# Designing a minibinder against a DUF934 domain-containing protein

The target is a DUF934 domain-containing protein; the binder is a small helical protein.

Target sequence: MLNTALQVLKKDGTIIDNTYQLIAEDGVLPQGDVVLTTAQLDQLAEVSGRKALFVTVNDSPEDHQFPLEQLDTIFIEFAGFNDGRGYSFAALLRRQGFQGELRAVGDIFKDVLNYLKRSGFDTFVIKEGKDIHEAAAGLNDFVNPYQASTAVPQAHYQTGA

Starting binder sequence: SKELEEKIEDTIDKIIALIEQFPEWLPEFLKKRRRKVIEQGKNSLKDFIDQLKTPDSQLILEVQIKIYGEMIRDYTLRLISLIKEYLNQ

This is the structural model for those sequences.
């Protein structure tokens, strides 16, 4: 979280620049787009640009009443690629009515992007050391009829003829 | 409910045992990398089991179990395909 990447992958496969900033060590709220921690939420009204919240494994949406209507983006940190809590947090936030951007950060890369996309994530910060362009190919991995009945919003049937 | 808890624990134990036995039938050239992946998978399953001790939400558990199951199925199928390709070289 503290070391934000310069580039962000979108679920449509395009790559954009990150615009979100952290509050500096001196405590001064920067102008523009800002991502706040849960401890910094009292500063939300003062953000001049887009407003984001950074959610870790300690920030379960069941234990908090986040100001979802005031947020443009929620960052969900994955402590490990095999840590399922971030998927649950995304589902809870959507159930609570969040319509903005869900951004996956942390230990995520090509192999899990299709699961993240199908779970409601819109953008992805690929883990350090992985190529963001190669990762984009993973957005449509493992499309099959079984998955279409439960998790995938739109089934992709393989027509291999 | 105690019977259900026992069935859950028994099912988890079977999943762990299968994970631990998985590398025993794979080719030798894959075994070193497999040990690291298996340890990471066991740690993730232990973290999931620990979450069962804090019953915050049925939705949380349902989503996590579903995602784990889909990943295991999908990557098992991919592994079978890759092994078939390797053996046909």

Every structure here, and every stated effect on binding, comes from a prediction model and not from a laboratory test.

## Helix 1 and the start of helix 3

The first mutant is Q21R + D56R, made on the starting design. It was evaluated for its effect on binding to the target, and the predicted call is favorable. Gln21, on the binder's helix 1, has no lasting contact with the target, and neither does Arg21. Asp56, at the start of the binder's helix 3, only grazes the target's Glu62, and Arg56 loses even that. Elsewhere, the binder's Met71 gains a contact with the target's Val112, while Gln40 loses a backbone hydrogen bond to the target's Asn82 and Ser44 moves off the same residue. These contacts do not explain the gain, and the two edits cannot be told apart. Both are carried forward.

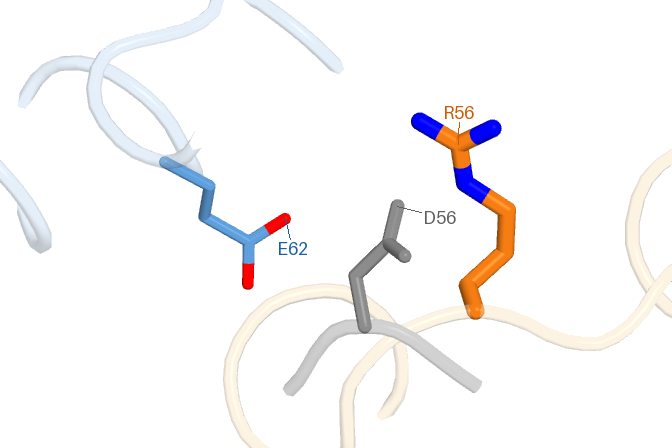
Close-up of D56R near the target's Glu62, with the old side chain in gray, the new one in orange and the target in blue. Each close-up shows one of several predicted models, with close polar atoms joined by dashes; the discussion ignores those that don't recur across predictions.

## The far half of helix 3

The next mutant is E70L + R78H. Checked in silico, it looks like a severe binder downgrade. In the best design so far, the binder's Glu70 forms a salt bridge with the target's Arg118, while Arg78 pairs with the target's Asp141 and rests against its Phe142. With both edits in place, the model no longer settles on a trustworthy arrangement, so the new contacts cannot be read. One plausible reason is that leucine has no charge to offer Arg118, but R78H changes at the same time and may share the blame. Neither edit is kept.

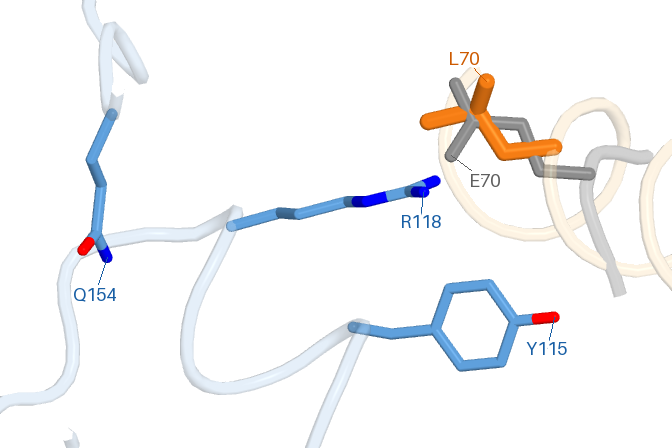
Close-up of E70L, with the target's Tyr115, Arg118 and Gln154.

R73E is a single edit on the same helix. Against the best design so far, it likely loses on binding. The binder's Arg73 merely grazes the target's Tyr146, whereas Glu73 makes a hydrogen bond to the target's Asn144. The binder also shifts on the surface. Its Tyr75 leaves the target's Phe142 and exchanges a hydrogen bond to the backbone of Asp111 for one to the residue's side chain, and Arg78 now forms a salt bridge with Asp111. A reasonable inference is that one new polar contact does not make up for the lost contact with an aromatic residue. The edit is dropped.

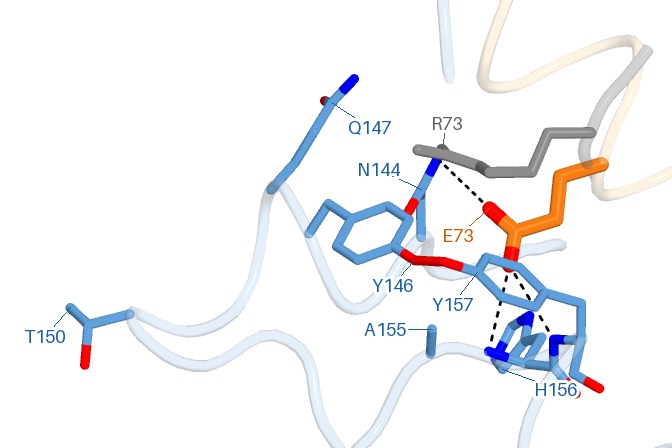
Close-up of R73E, with the target's Asn144, Tyr146 and Gln147 among the residues drawn.

The mutant E70H + D74E returns to position 70. Summed up in a word, its predicted binding would be worse, and by a wide margin. Before the edits, the binder's Glu70 holds the target's Arg118 in a salt bridge, and Asp74 hydrogen-bonds to the target's Tyr115 and lies against Phe142. Afterwards, the predicted placement is again too uncertain to interpret. Histidine cannot supply the negative charge that pairs with Arg118, which may be part of the problem, though this mutant does not separate the two edits. The best design so far stays as it was.

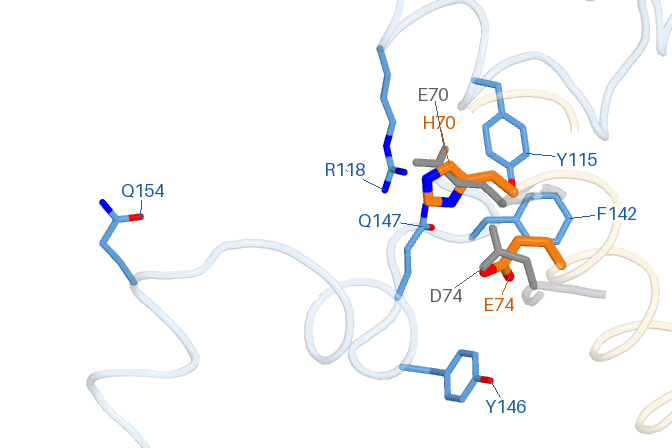
Close-up of E70H and D74E, with the target's Tyr115, Arg118 and Phe142 among the residues drawn.

## Residues 38 and 56

The mutant I38R + R56D puts an aspartate back at position 56. With both edits applied, binding to the target is presumably enhanced, and strongly. Arg56 had no lasting contact. Asp56 now forms a salt bridge with the target's Arg95 and touches Leu92, although it also sits near the like-charged Glu62. Residue 38, on helix 1, has no lasting contact before or after.

The whole binder shifts. Lys14 gains a salt bridge with the target's Asp111, and Ala17 reaches Phe81. In exchange, Ser57 loses a hydrogen bond to Glu62, and Ile60 loses both its contact with Glu62 and a backbone hydrogen bond to Ser88. An acid facing Arg95 is a sensible charge match and may contribute, but the share owed to I38R is unknown. Both edits are carried forward.

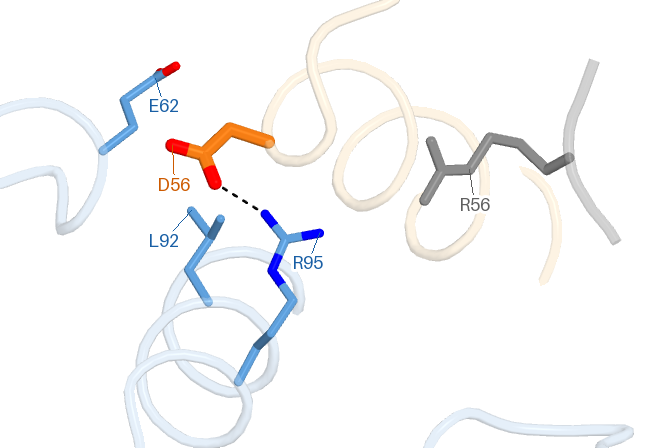
Close-up of R56D, with the old binder laid onto the new pose and the target's Glu62, Leu92 and Arg95 drawn.

## The middle of helix 3 and its neighbors

Let's talk about V63I. It is predicted to leave binding to the target essentially unchanged. The binder's Val63 lies against the target's Tyr87 and Ser88; Ile63 keeps both and adds Ala91. Meanwhile, Arg78 loses its salt bridge with the target's Asp141. Isoleucine is only slightly larger than valine and equally nonpolar, so a small effect is unsurprising. The edit is not adopted.

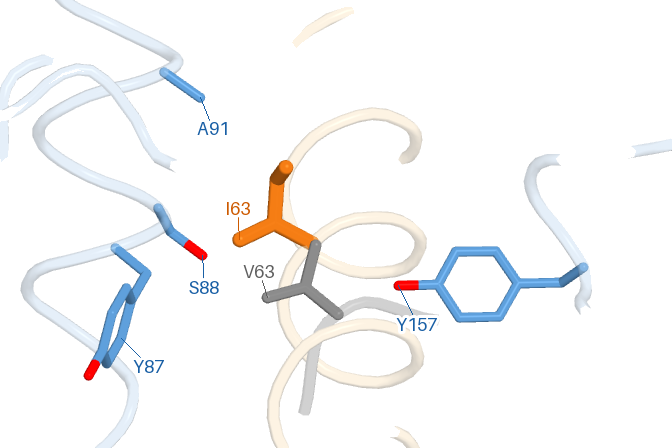
Close-up of V63I, with the target's Tyr87, Ser88 and Ala91 among the residues drawn.

The mutant L59F + R73H was evaluated for its effect on binding to the target, and the predicted call is unfavorable. The binder's Leu59 sits among the target's Ala91, Leu92 and Arg95, and Phe59 touches the same three. Arg73 only brushes the target's Asn144 and Gln147, and His73 reaches neither. Elsewhere, Val63 gains Ala91, but Lys36 loses a salt bridge with Glu62 and Gln64 loses its contact with Gly84. The bulkier ring at 59 brings no new partner, and its size may disturb the neighbors, though R73H could also play a part. Neither edit is kept.

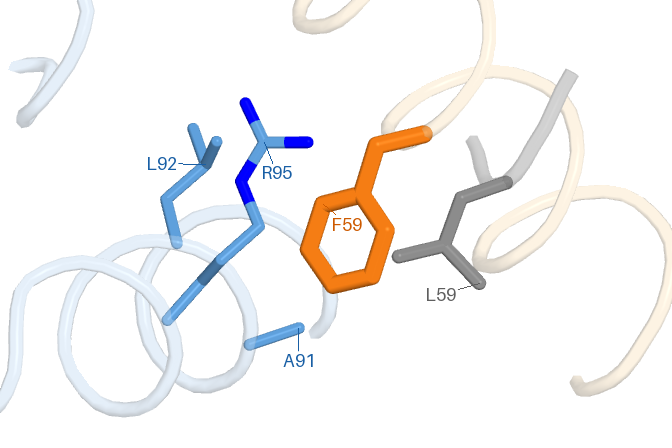
Close-up of L59F, with the target's Ala91, Leu92 and Arg95.

The mutant I67L + R78Y, checked in silico, looks like a wash. The binder's Ile67 rests on the target's Tyr87, and Leu67 adds Tyr115. Arg78 gives up its salt bridge with Asp141, while Tyr78 keeps the contact with Phe142 and gains Asn144.

The pose shifts as well. Lys14 exchanges its contact with Asp111 for one with Phe109, Ile60 touches Glu62, and Lys66 comes near the like-charged Arg118. Met71 leaves Tyr87, and Tyr75 loses its hydrogen bond to the backbone of Asp111. Aromatic contact with Phe142 may offset the lost charge pair. The best design so far is unchanged.

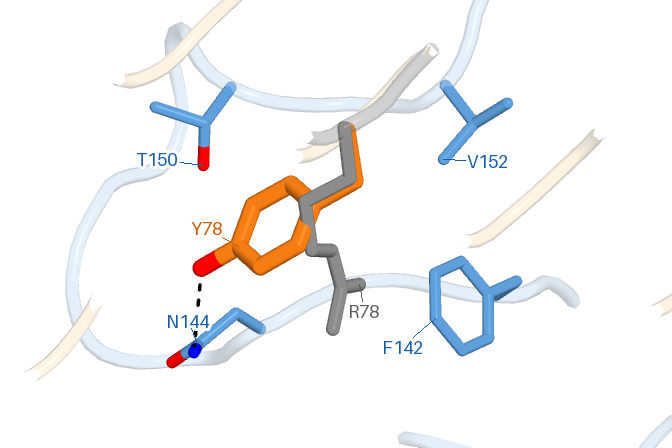
Close-up of R78Y, with the old binder laid onto the new pose and the target's Phe142 and Asn144 among the residues drawn.

## Helix 1 against Phe81, Asn82 and Glu62

The mutant A17T + R33Y edits helix 1 twice. Against the best design so far, it likely loses on binding, and heavily. The binder's Ala17 touches the target's Phe81 and makes a backbone hydrogen bond to Asn82; Thr17 keeps the first and loses the second. Arg33 forms a salt bridge with the target's Glu62, and Tyr33 has no lasting contact. Tyrosine carries no positive charge to pair with Glu62, which could account for some of the loss, but the edits are not separated. Both are dropped.

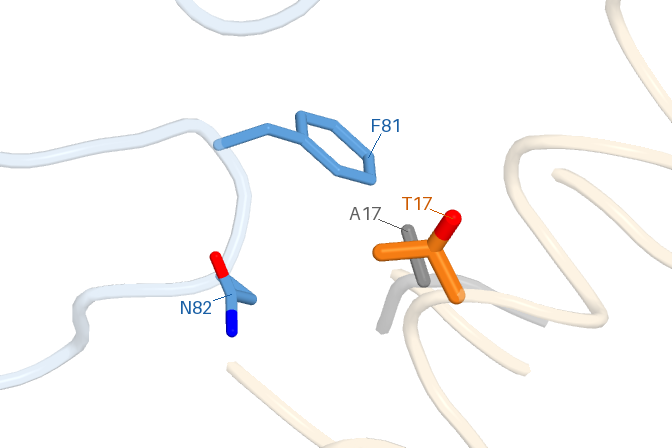
Close-up of A17T, with the target's Phe81 and Asn82.

## Helix 3 around Tyr115 and Arg118

The mutant K66Y + M71Y places two aromatic residues on helix 3. In a word, its predicted binding is worse. Yet the contacts seem to improve. Lys66 had no lasting contact, whereas Tyr66 hydrogen-bonds to the target's Arg118 and lies against Ala155 and Tyr157. Met71 touched Tyr87 and Tyr115; Tyr71 keeps both, adds Val112 and hydrogen-bonds to Tyr87. The one listed loss is the hydrogen bond from Tyr75 to the backbone of Asp111. The contacts therefore do not explain the result, a reminder that more of them need not mean better predicted binding. The edits are not kept.

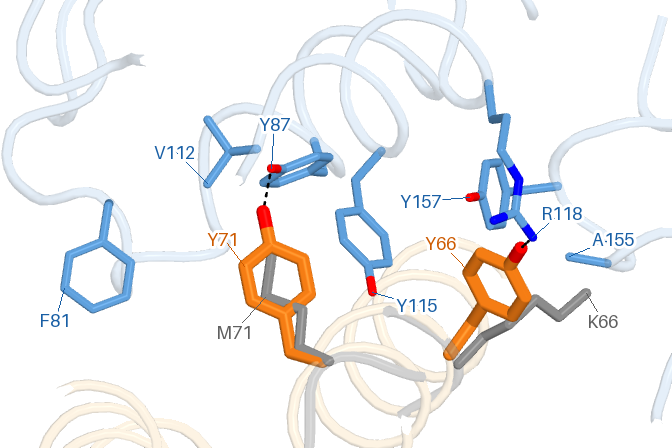
Close-up of K66Y and M71Y, with the target's Tyr87, Val112, Tyr115 and Arg118 among the residues drawn.

D74E now appears alone. With it applied, binding to the target is presumably maintained. The binder's Asp74 hydrogen-bonds to the target's Tyr115 and touches Phe142, while Glu74 only skims Tyr115. Around it, Glu70 gains contact with Tyr115 and Lys14 moves from Asp111 to Phe109. Met71 leaves Tyr87, Tyr75 loses its hydrogen bond to the backbone of Asp111, and Lys66 approaches Arg118.

Glutamate keeps the negative charge, which may help explain the tolerance. The result also hints that E70H did more of the damage when the two edits were paired, although the surrounding design has changed since. D74E is not adopted.

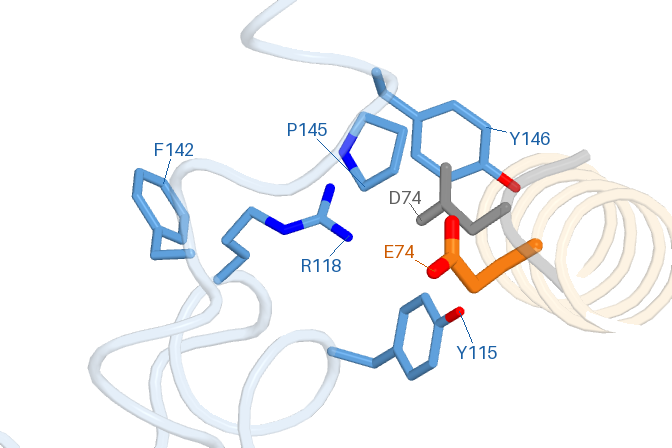
Close-up of D74E, with the target's Tyr115, Arg118 and Phe142 among the residues drawn.

## Both helices together

Let's talk about R33Y + Y75F. It is predicted to hurt binding to the target badly. As before, the salt bridge from the binder's Arg33 to the target's Glu62 disappears, and Tyr33 finds no lasting contact. Tyr75 had used its side chain to hydrogen-bond to the backbone of Asp111 and had touched Phe142; Phe75 only lies against Asp111. Lys32 also loses its salt bridges with Glu62 and Asp63, while Trp25 gains a hydrogen bond to the backbone of Asn82. The likeliest inference is that too little positive charge remains opposite the target's acids, but Y75F may contribute too. Neither edit is kept.

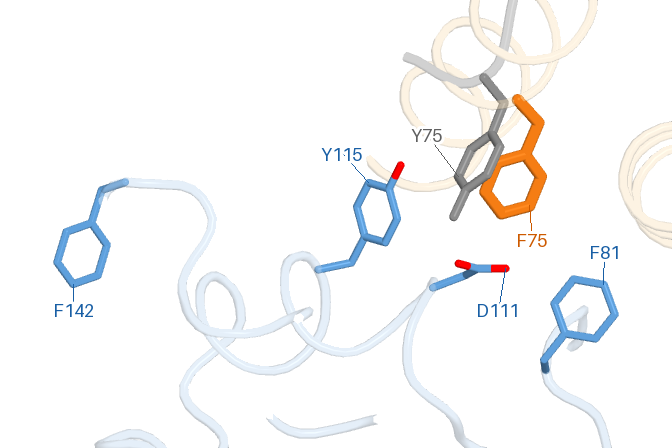
Close-up of Y75F, with the target's Phe81, Asp111, Tyr115 and Phe142.

The mutant R21T + R78H was evaluated for its effect on binding to the target, and the predicted call is neutral. The binder's Arg21 rests against the target's Asn82; Thr21 does so too and adds a hydrogen bond. Arg78 loses its salt bridge with Asp141 and its contact with Phe142, leaving His78 just skimming Tyr146. Lys32 gains contact with Glu62, Met71 leaves Tyr87, and Lys66 nears Arg118. Threonine is small but polar, so its bond to Asn82 may balance part of what is lost at 78. The best design so far stands.

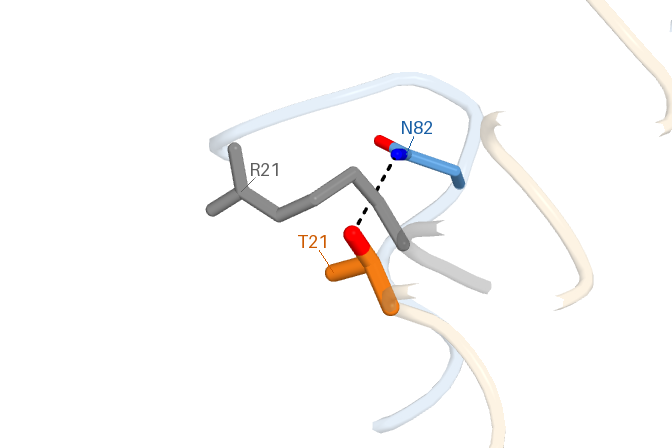
Close-up of R21T, with the target's Asn82.

## Helix 1, residues 23 and 14

P23I, checked in silico, looks like a binder upgrade. Neither Pro23 nor Ile23 has a lasting contact with the target, so any benefit would have to be indirect. Elsewhere, the binder's Ile60 regains its backbone hydrogen bond to the target's Ser88, and Tyr75 lies against Asp111. Lys14 gives up its salt bridge with Asp111 and moves to Phe109, and Lys36 loses its salt bridge with Glu62. These mixed changes do not clearly explain the gain. The edit is carried forward.

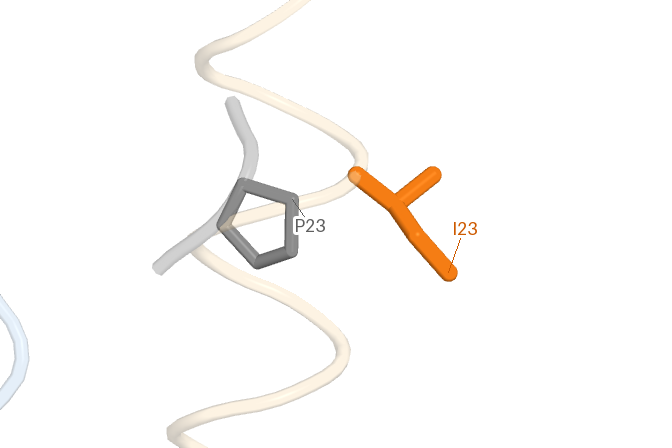
Close-up of P23I, with the old binder laid onto the new pose and no target residue close enough to be drawn.

The mutant K14F + R78Y is built on that design. Against the best design so far, it likely ties on binding. The binder's Lys14 lies against the target's Phe81 and Phe109, and Phe14 adds Asp111 and Val112. Arg78 loses a salt bridge with Asp111, while Tyr78 touches Phe142. Ala17, Ile67 and Met71 each gain a contact, but Leu18 leaves Phe81 and Tyr75 loses its hydrogen bond to Asp111. Added aromatic contact may be offsetting the lost polar ones. The edits are not adopted.

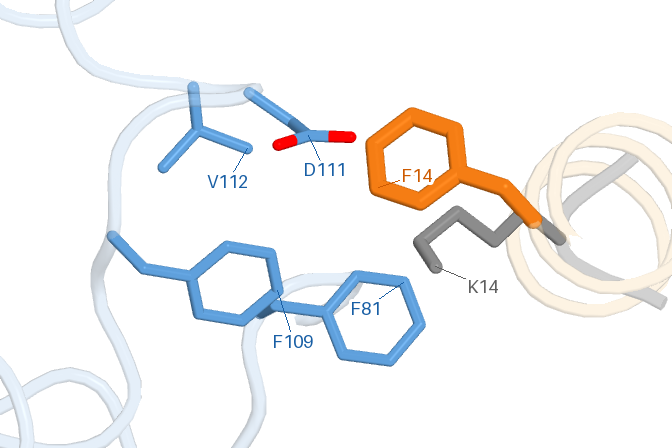
Close-up of K14F, with the target's Phe81, Phe109, Asp111 and Val112.

## The complete interface

The overall best is the design that gained P23I. It differs from the start by Q21R, P23I and I38R, with Asp56 back to its original identity, and it is predicted to bind far better than the starting design.

Final binder sequence: SKELEEKIEDTIDKIIALIERFIEWLPEFLKKRRRKVREQGKNSLKDFIDQLKTPDSQLILEVQIKIYGEMIRDYTLRLISLIKEYLNQ

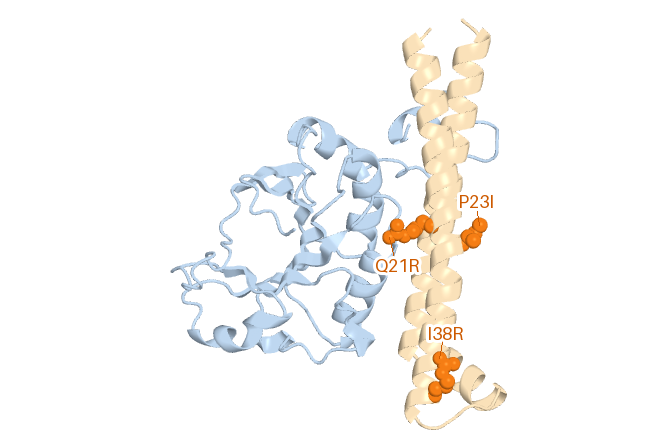
The whole final complex, with the target in pale blue, the binder in pale orange and the side chains that differ from the start as orange spheres.

## What this target wants from a binder

The predictions favor a two-helix grip. On helix 1, Lys14, Ala17 and Leu18 meet the target's Phe81, with Ala17 also making a backbone hydrogen bond to Asn82. Position 14 tolerates lysine or, when paired with R78Y, phenylalanine. A small residue at 17 looks prudent, although A17T was never tested alone.

Further along, Lys32, Arg33 and Lys36 face the target's Glu62 and Asp63, so positive charge suits this stretch. Tyrosine at 33 is best avoided: both mutants carrying it were predicted to be far worse, though each had a second edit.

On helix 3, aspartate at 56 can pair with the target's Arg95, but its value seems to depend on the pose, since replacing it accompanied an early gain. Nonpolar side chains suit 59, 60, 63 and 67, against the target's Ala91, Leu92, Ser88 and Tyr87. Valine or isoleucine serves at 63, while phenylalanine at 59 is doubtful. At 71, methionine looks safer than tyrosine, with the caveat that K66Y came along with it.

Glutamate at 70 is worth keeping. Both replacements came with severe predicted losses, each in a pair, even though its early salt bridge with Arg118 is absent from the final interface. Position 74 accepts either acid, position 73 is better left as arginine than made glutamate, and tyrosine at 75 offers a hydrogen bond to Asp111. Position 78 is more forgiving: tyrosine or histidine there could leave predicted binding level, depending on the accompanying edit.

Finally, residues 23 and 38 touch nothing on the target, yet both belong to the best design. Positions outside the interface deserve attention too, even when the contacts cannot say why.